# Shaping a minibinder against a Staphylococcaceae phage protein

A phenylalanine on one of the target's strands stood out at this site, touched by both the opening loop and the first helix of a 74-residue minibinder. The target was a phage protein from Staphylococcaceae, or possibly one domain of it.

Target sequence: MKIKRKVQKNLPQLIEWVWKNGMRNIQYVCDNFESKSVVFNNEGKSEFSEHYSYSPEDTFTVEVEEEIDEETKLGLLLDHFINPYGQHYVGNIYQNRSINDVLEENDEMEISTNSIHLFDKETKEFILIWRDGKLVE

Starting binder sequence: SEPIGEVEIDPETVRSILDIVLEKMVEEGYSPEDIRFRIARVLGKLGADLDPEEYEEVRRDFEEKRGVVIAELR

Backbone model:
Amino acid sequence: MKIKRKVQKNLPQLIEWVWKNGMRNIQYVCDNFESKSVVFNNEGKSEFSEHYSYSPEDTFTVEVEEEIDEETKLGLLLDHFINPYGQHYVGNIYQNRSINDVLEENDEMEISTNSIHLFDKETKEFILIWRDGKLVE
Amino acid sequence: SEPIGEVEIDPETVRSILDIVLEKMVEEGYSPEDIRFRIARVLGKLGADLDPEEYEEVRRDFEEKRGVVIAELR
């Protein structure tokens, strides 16, 4: 399964990420100062705004795609489960756990896991990643 | 084996998660007692990463802003 999430990068991380991915003809602006930007031209070379100094504290927001599976350790998960009586619960929070970790813990307690959501820190939202026994497309 | 999307637990993040859990439990029709229990459990787990003063601020702020909503579900 591929997920998309927004990630903040500092300048060295941004340049490394853009060059590794072969990205061209794209511009990123500093999160807190929109006139301060980095342009990657049609040759993939970086060009900086002429009148600004860039510092280690400058951040740039990019969208990344990441591949996950049931064994991938994930930052923060929220489960939704069904007890033996068929009642639905918003369940537990799990930090630095995989989908399989959640499933194993619920199985030990004889709880059926209905769905699992991943927290996106940038949007402050939970994203559905697993439902009805499988990864969401 | 580094976690993807690792989250630093700070007061704003905890507040956001508590609001989401409350909203989901209200939508699913849980009793006020079940909601309070689950909220306390979630706050207890995430709040372990907060300084004591931050924890109490989050707990108090949630009670002030959401305690009325939960009480009115009875």

Every structure and outcome here reflects a computed view of the interface, and none was measured in a laboratory.

That phenylalanine, target F119, met binder V7, T13 and I17. The binder's first helix also reached target F126, L78 and V90, while its second lay against target I93. Each variant was made from the best design so far, called the template, and compared with it.

## E8Y

Binder E8, in the opening loop, had no lasting contact with the target. The binder bearing E8Y was predicted to engage the target about as tightly as the template did. The tyrosine found no partner either, which probably explained the indifference, and the template was kept.

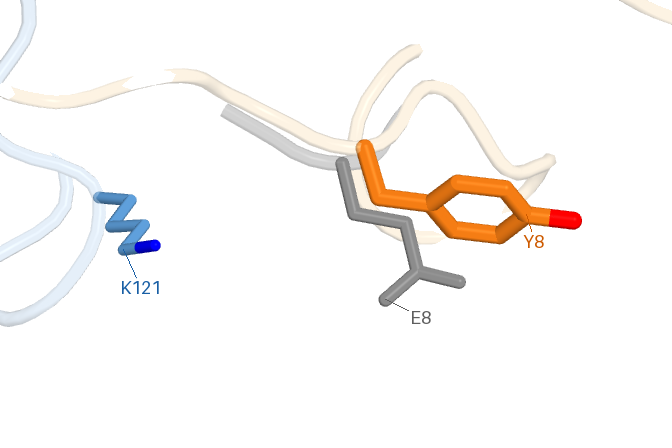
E8Y near target K121, with the old side chain in gray, the new one in orange and the target in blue. These views use one predicted model apiece and draw its polar contacts as dashes; the text goes by what most predictions agree on, which may be fewer bonds.

## I4F

Binder I4 rested against target R5, E66 and T72, its backbone hydrogen-bonded to those of K73 and G75. Predicted binding was examined for I4F, and the result was a gain over the template.

The pose shifted. F4 kept target R5, E66 and the G75 bond and reached I3, L118, D120 and I127, while binder E2 and P3 gained backbone bonds to target K121. The larger ring plausibly filled a partly hydrophobic recess beyond the reach of isoleucine. This variant became the template.

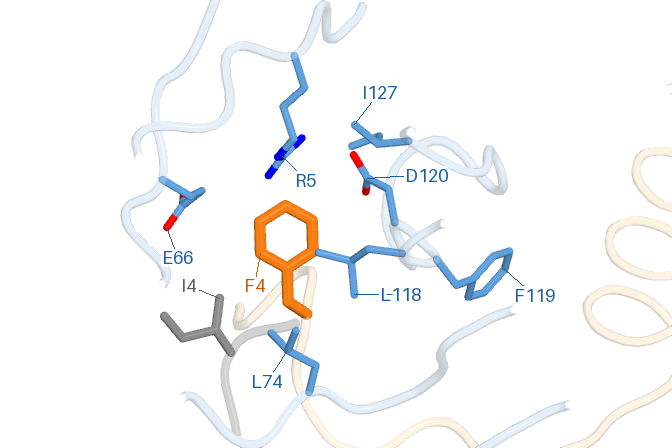
I4F among target R5, E66, L118, D120 and I127.

## E2N+G67D

Binder E2 bonded through its backbone to target K121, whereas binder G67 lay in a loop off the interface. Where E2N+G67D was made, modelled affinity slipped.

N2 kept the bond and D67 touched nothing, but binder V7 and I9 lost target Q95. Replacing a flexible glycine may have strained its loop, though neither replacement was tested alone. The pair was dropped.

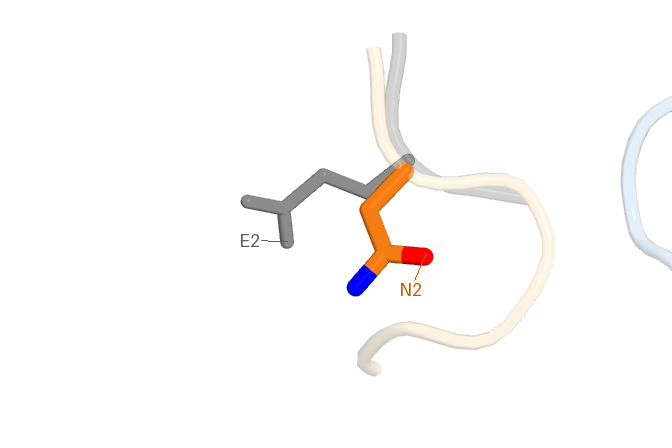
E2N, with no target residue close enough to be drawn.

## F4L+I17T

Binder F4 sat among target I3, R5, E66, L118, D120 and I127, and I17 in the first helix met target L76, I93 and F126. With F4L+I17T, computed affinity worsened sharply.

L4 lay against target E66, T72 and L74, much like the original isoleucine, and the bonds from binder E2 and P3 to target K121 disappeared. T17 lost target L76. Both replacements removed hydrophobic bulk, so either could have contributed. The template stood.

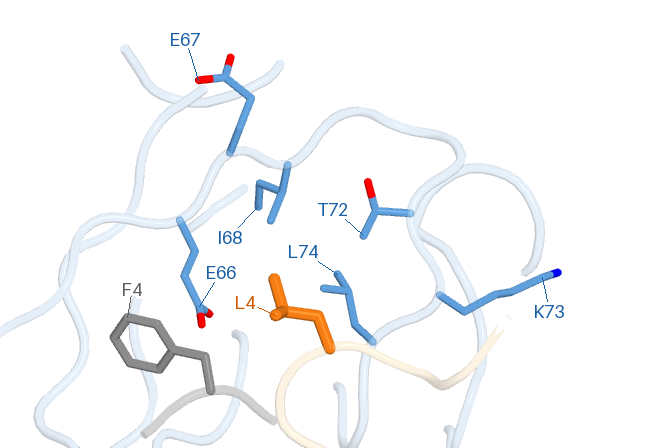
F4L near target E66, T72, K73 and L74, with the old binder laid onto the new pose.

## P3S

Binder P3 leaned on target R5, E66 and E122 and shared a backbone bond with K121. Once P3S was considered, binding was expected to decrease relative to the template.

Serine kept the backbone bond and hydrogen-bonded to target R5, but gave up the ring's packing, and binder V7 and I9 lost target Q95. A flexible, polar residue may have supported the loop less well. Proline stayed.

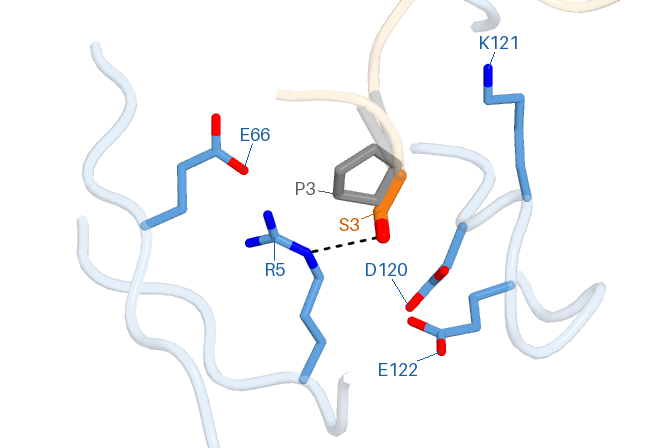
P3S beside target R5, E66, K121 and E122.

## E63N

Binder E63, in the third helix, made no regular contact with the target. The binder bearing E63N was predicted to engage the target less tightly than the template did.

N63 was equally remote. Elsewhere, binder V7 and I9 lost target Q95 and binder I17 lost target I93, while binder R38 and K45 gained contacts. These distant changes offered no clear explanation, and the variant was set aside.

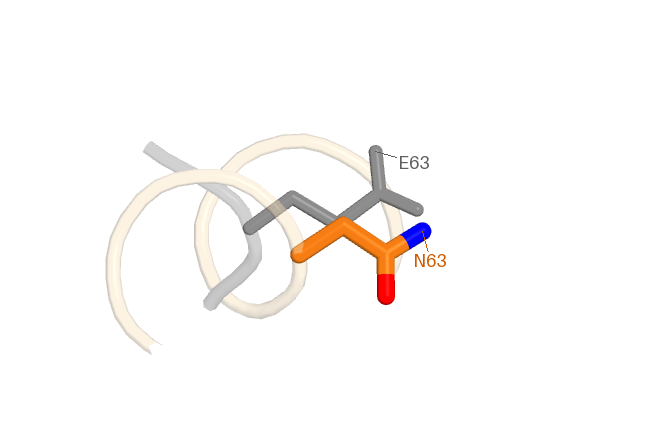
E63N, with the old binder laid onto the new pose and no target residue near enough to draw.

## P3A+S16A

Binder P3 touched target R5, E66 and E122, while S16 in the first helix met target F119 and bonded to the K124 backbone. For P3A+S16A, the predicted result was near parity with the template, which was retained.

A3 kept target E122 and the backbone bond to K121, and A16 kept F119 but lost its hydrogen bond. Binder S1 picked up target E66. The proline ring and the serine hydroxyl thus seemed dispensable in this combination.

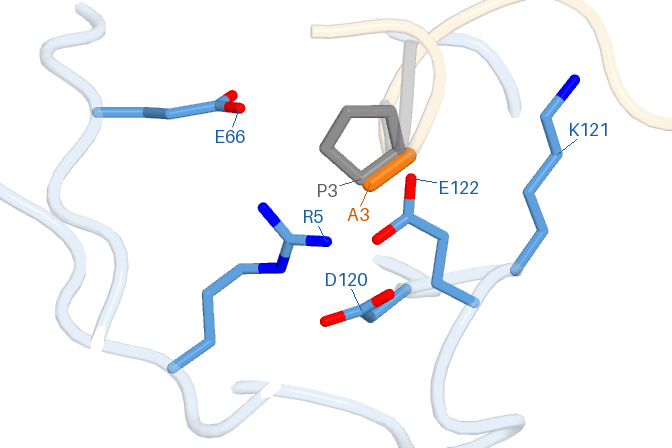
P3A beside target R5, E66, K121 and E122.

## E2P+E28R

Binder E2 made its backbone bond to target K121, and E28, late in the first helix, lay against target H80. Where E2P+E28R was made, predicted affinity fell.

P2 only grazed target K121, while R28 moved to target H88 and hydrogen-bonded to it. Proline may have constrained the loop, or the long, positive arginine may have suited the histidines poorly. Neither was carried forward.

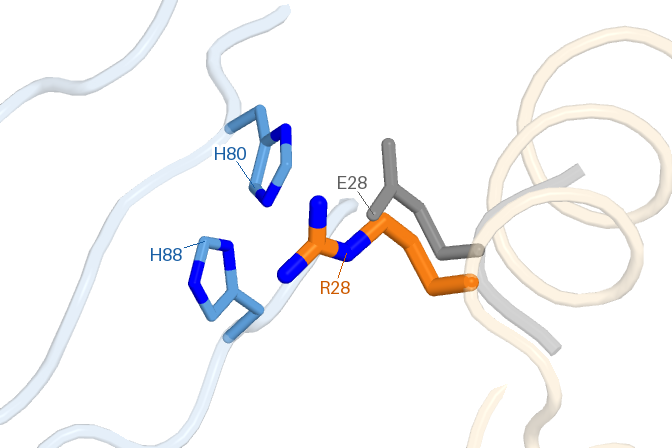
E28R with target H80 and H88.

## E28V+E63N

Binder E28 again started against target H80, with binder E63 away from the interface. With E28V+E63N, computed affinity improved.

V28 settled against target H88, and N63 remained out of contact. Binder V21 and K24 gained target L78, and K24 bonded to target H80, although bonds from binder E2 and R38 were lost. Since E63N alone had been unfavorable on the same template, valine was the likelier source of the gain, perhaps because its compact, nonpolar side chain let the helix seat better. Both replacements entered the template.

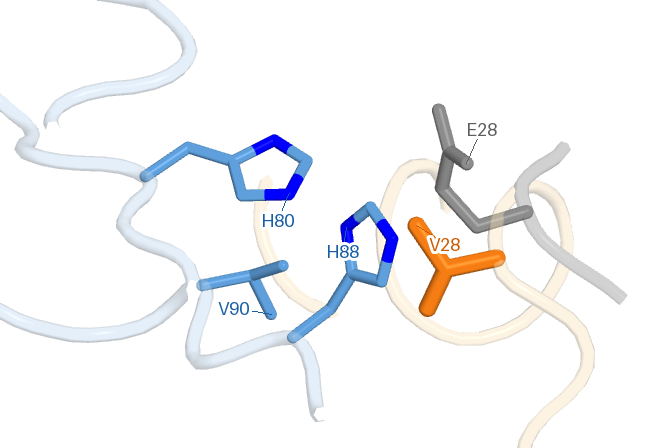
E28V with target H80, H88 and V90.

## S1D+E2I

At the binder's tip, S1 only brushed target E66, as E2 did target K121. With S1D+E2I, binding was expected to stay about level with the template.

D1 had no persistent partner, I2 remained at the fringe of target K121, and binder V21 lost target L78. These terminal side chains apparently contributed little, and the template was unchanged.

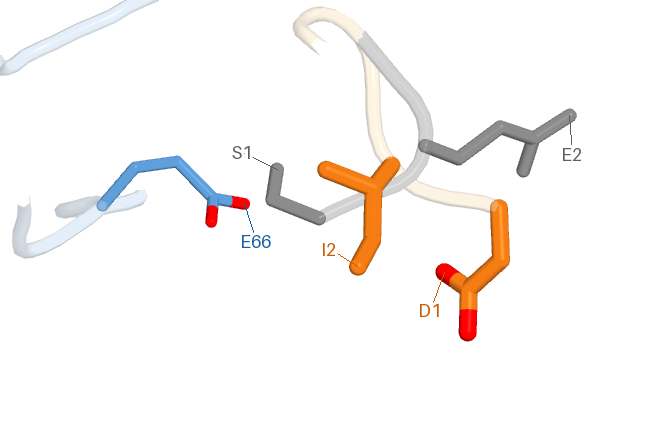
S1D+E2I near target E66.

## D10E

Binder D10, in the loop before the first helix, made glancing contact with target K124. The binder bearing D10E was predicted to engage the target about as tightly as the template did. The longer acid held no contact, suggesting that this charge pairing mattered little. Aspartate was kept.

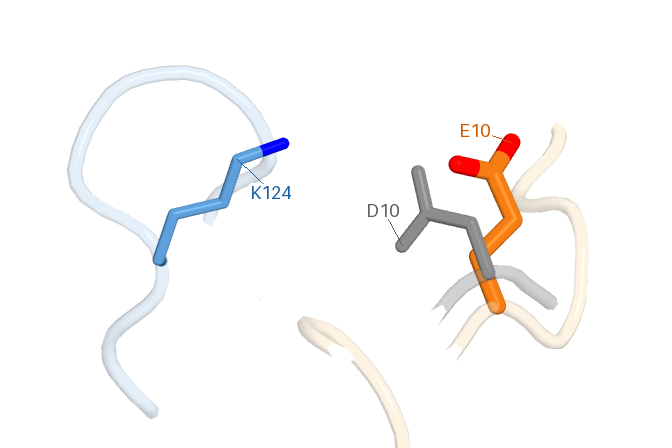
D10E near target K124.

## K24M+R38A

Binder K24 stretched from the first helix across target L78, V90 and H117 and hydrogen-bonded to H80 and S115. Binder R38, in the second helix, skimmed target Y89. Predicted binding was examined for K24M+R38A, and the result was a large loss relative to the template.

M24 preserved the packing but neither bond, A38 scarcely reached target V90, and binder S16 lost target F119 and K124. Losing the lysine's polar tip was a plausible cause, though the arginine's removal could not be excluded. The pair was discarded.

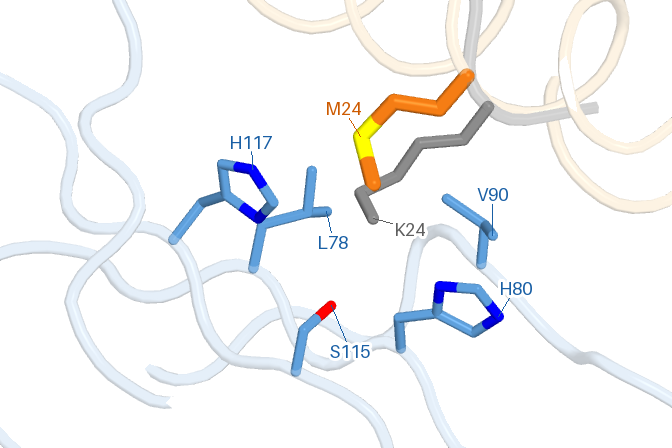
K24M among target L78, H80, V90, S115 and H117.

## K24E+V42K

Binder K24 began with the same packing and bonds, while V42 in the second helix lightly touched target G91. Where K24E+V42K was made, modelled affinity was essentially preserved.

E24 retained target V90 and the H80 bond, and K42 lay against target G91 and bonded to its backbone. Hydrogen bonding may have mattered more than charge at position 24, or K42 may have offset a loss. The template remained.

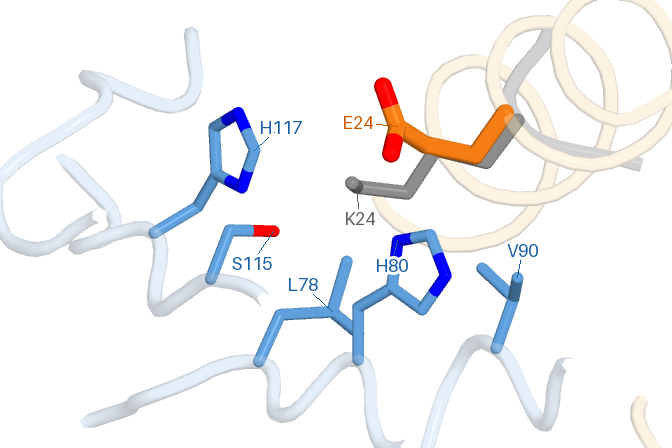
K24E among target L78, H80, V90, S115 and H117.

## E6Q+V7E

In the opening loop, binder E6 made a backbone bond to target K121, and V7 nestled against target G75, L76, F119 and K121. Once E6Q+V7E was considered, binding was expected to decrease greatly relative to the template.

Q6 merely brushed target N96, and E7 left the interface. Binder P3 also lost its bond to target K121, and F4 lost target I127. A charge at the valine's largely nonpolar seat probably unsettled the loop, although E6Q may have shared the blame. Neither was kept.

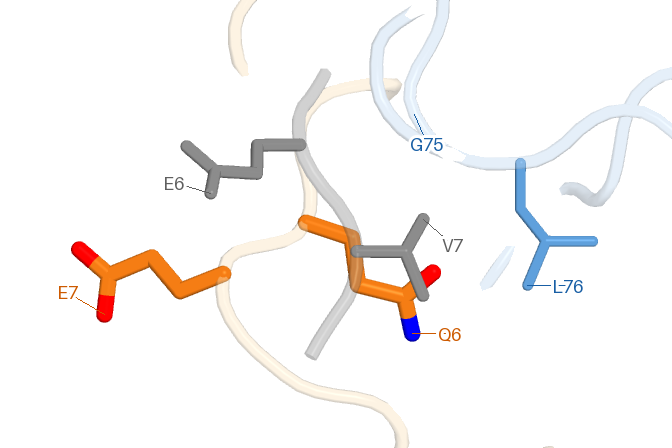
E6Q+V7E near target G75 and L76, with the old binder laid onto the new pose.

## E2N+Y30M

Binder E2 hardly reached target K121, and Y30, in the loop after the first helix, bonded to the backbone of target H88. The binder bearing E2N+Y30M was predicted to engage the target more tightly than the template did.

N2 restored the backbone bond to target K121, and M30 lay against target Y89 and V90. Binder V28 added target H80 and V90, I17 exchanged target L76 for F119, and S16 lost target F119 and K124. Flexible methionine may have fitted this hydrophobic patch better, but its share could not be separated from that of N2. The pair joined the template.

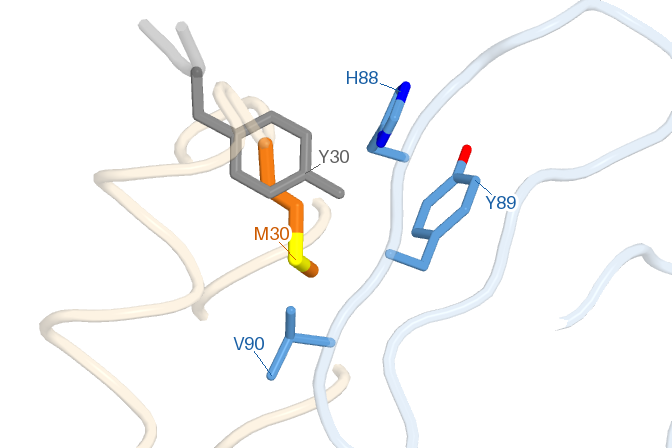
Y30M with target H88, Y89 and V90.

## E6Y

Binder E6 held target K121 through its backbone. For E6Y, predicted binding came out roughly at parity with the template. Y6 made the same bond, though binder V7 lost target L76. A main-chain contact presumably asked little of the side chain, and glutamate stayed.

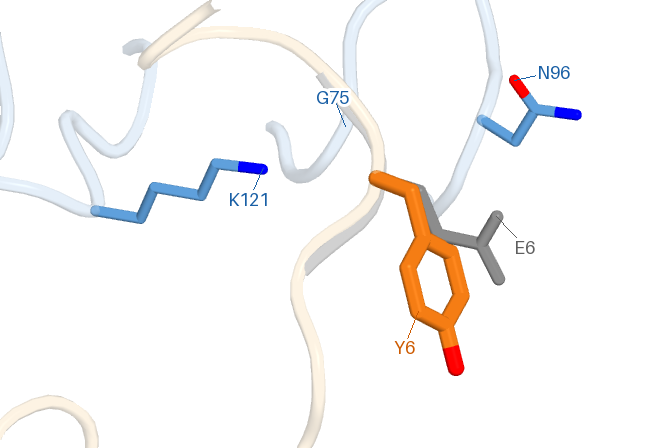
E6Y near target G75, N96 and K121.

## I17K+V42A

Binder I17 pressed against target F119 and F126, and V42 against target G91 and I93. Where I17K+V42A was made, predicted affinity dropped steeply.

K17 touched target L76 and F119 but lost F126, and A42 only just reached I93. New contacts from binder L46 to target L76 and I93 did not compensate. A charge among hydrophobic residues and thinner packing under the second helix were both plausible costs. The template was retained.

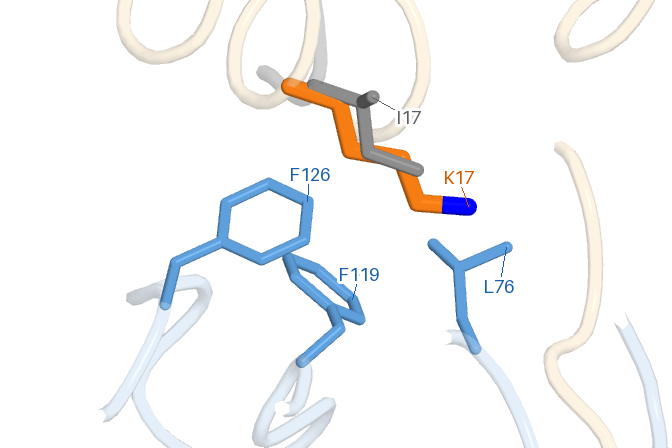
I17K with target L76, F119 and F126.

## E2N+I4F+E28V+Y30M+E63N

The best design overall carried these replacements. It was predicted to bind far better than the starting binder, and its interface was modelled with confidence.

Final binder sequence: SNPFGEVEIDPETVRSILDIVLEKMVEVGMSPEDIRFRIARVLGKLGADLDPEEYEEVRRDFNEKRGVVIAELR

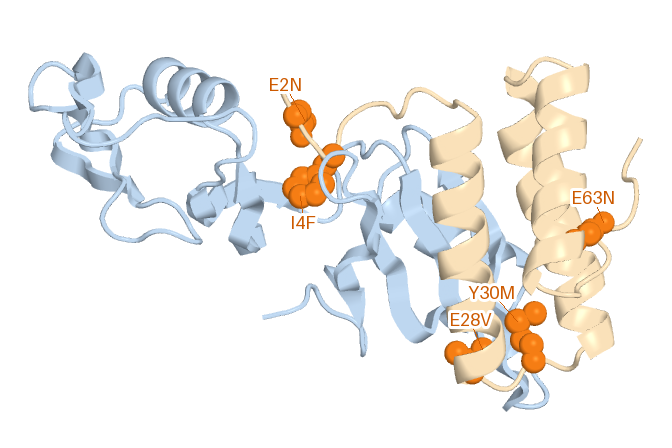
The whole final complex, with the target in pale blue, the binder in pale orange and the side chains that differ from the start as orange spheres.

## What the target wanted from a binder

The predictions favored an opening loop held by backbone bonds to target G75 and K121, with an aromatic ring at binder position 4 reaching target I3, L118 and I127, and a small hydrophobic residue at 7 against target L76 and F119. Position 3 suited proline, and tolerated alanine in a paired variant.

Along the first helix, they favored a hydrophobic residue at 17 for target F119 and F126, and a long side chain with a hydrogen-bonding tip at 24 near target H80 and H117. Valine at 28 and methionine at 30 covered target H88, Y89 and V90, while binder V42 and K45 met target I93 from the second helix. Most of these preferences rested on paired replacements and were less certain than the one for F4.

The predictions argued against serine at 3, and the largest losses accompanied leucine at 4, a charge at 7, a polar or charged residue at 17, methionine at 24, or alanine at 38 or 42, each as part of a pair. The replacements tried at 1, 8 and 10 offered no predicted benefit, and distance from the interface, as at 63, did not guarantee that a replacement was harmless.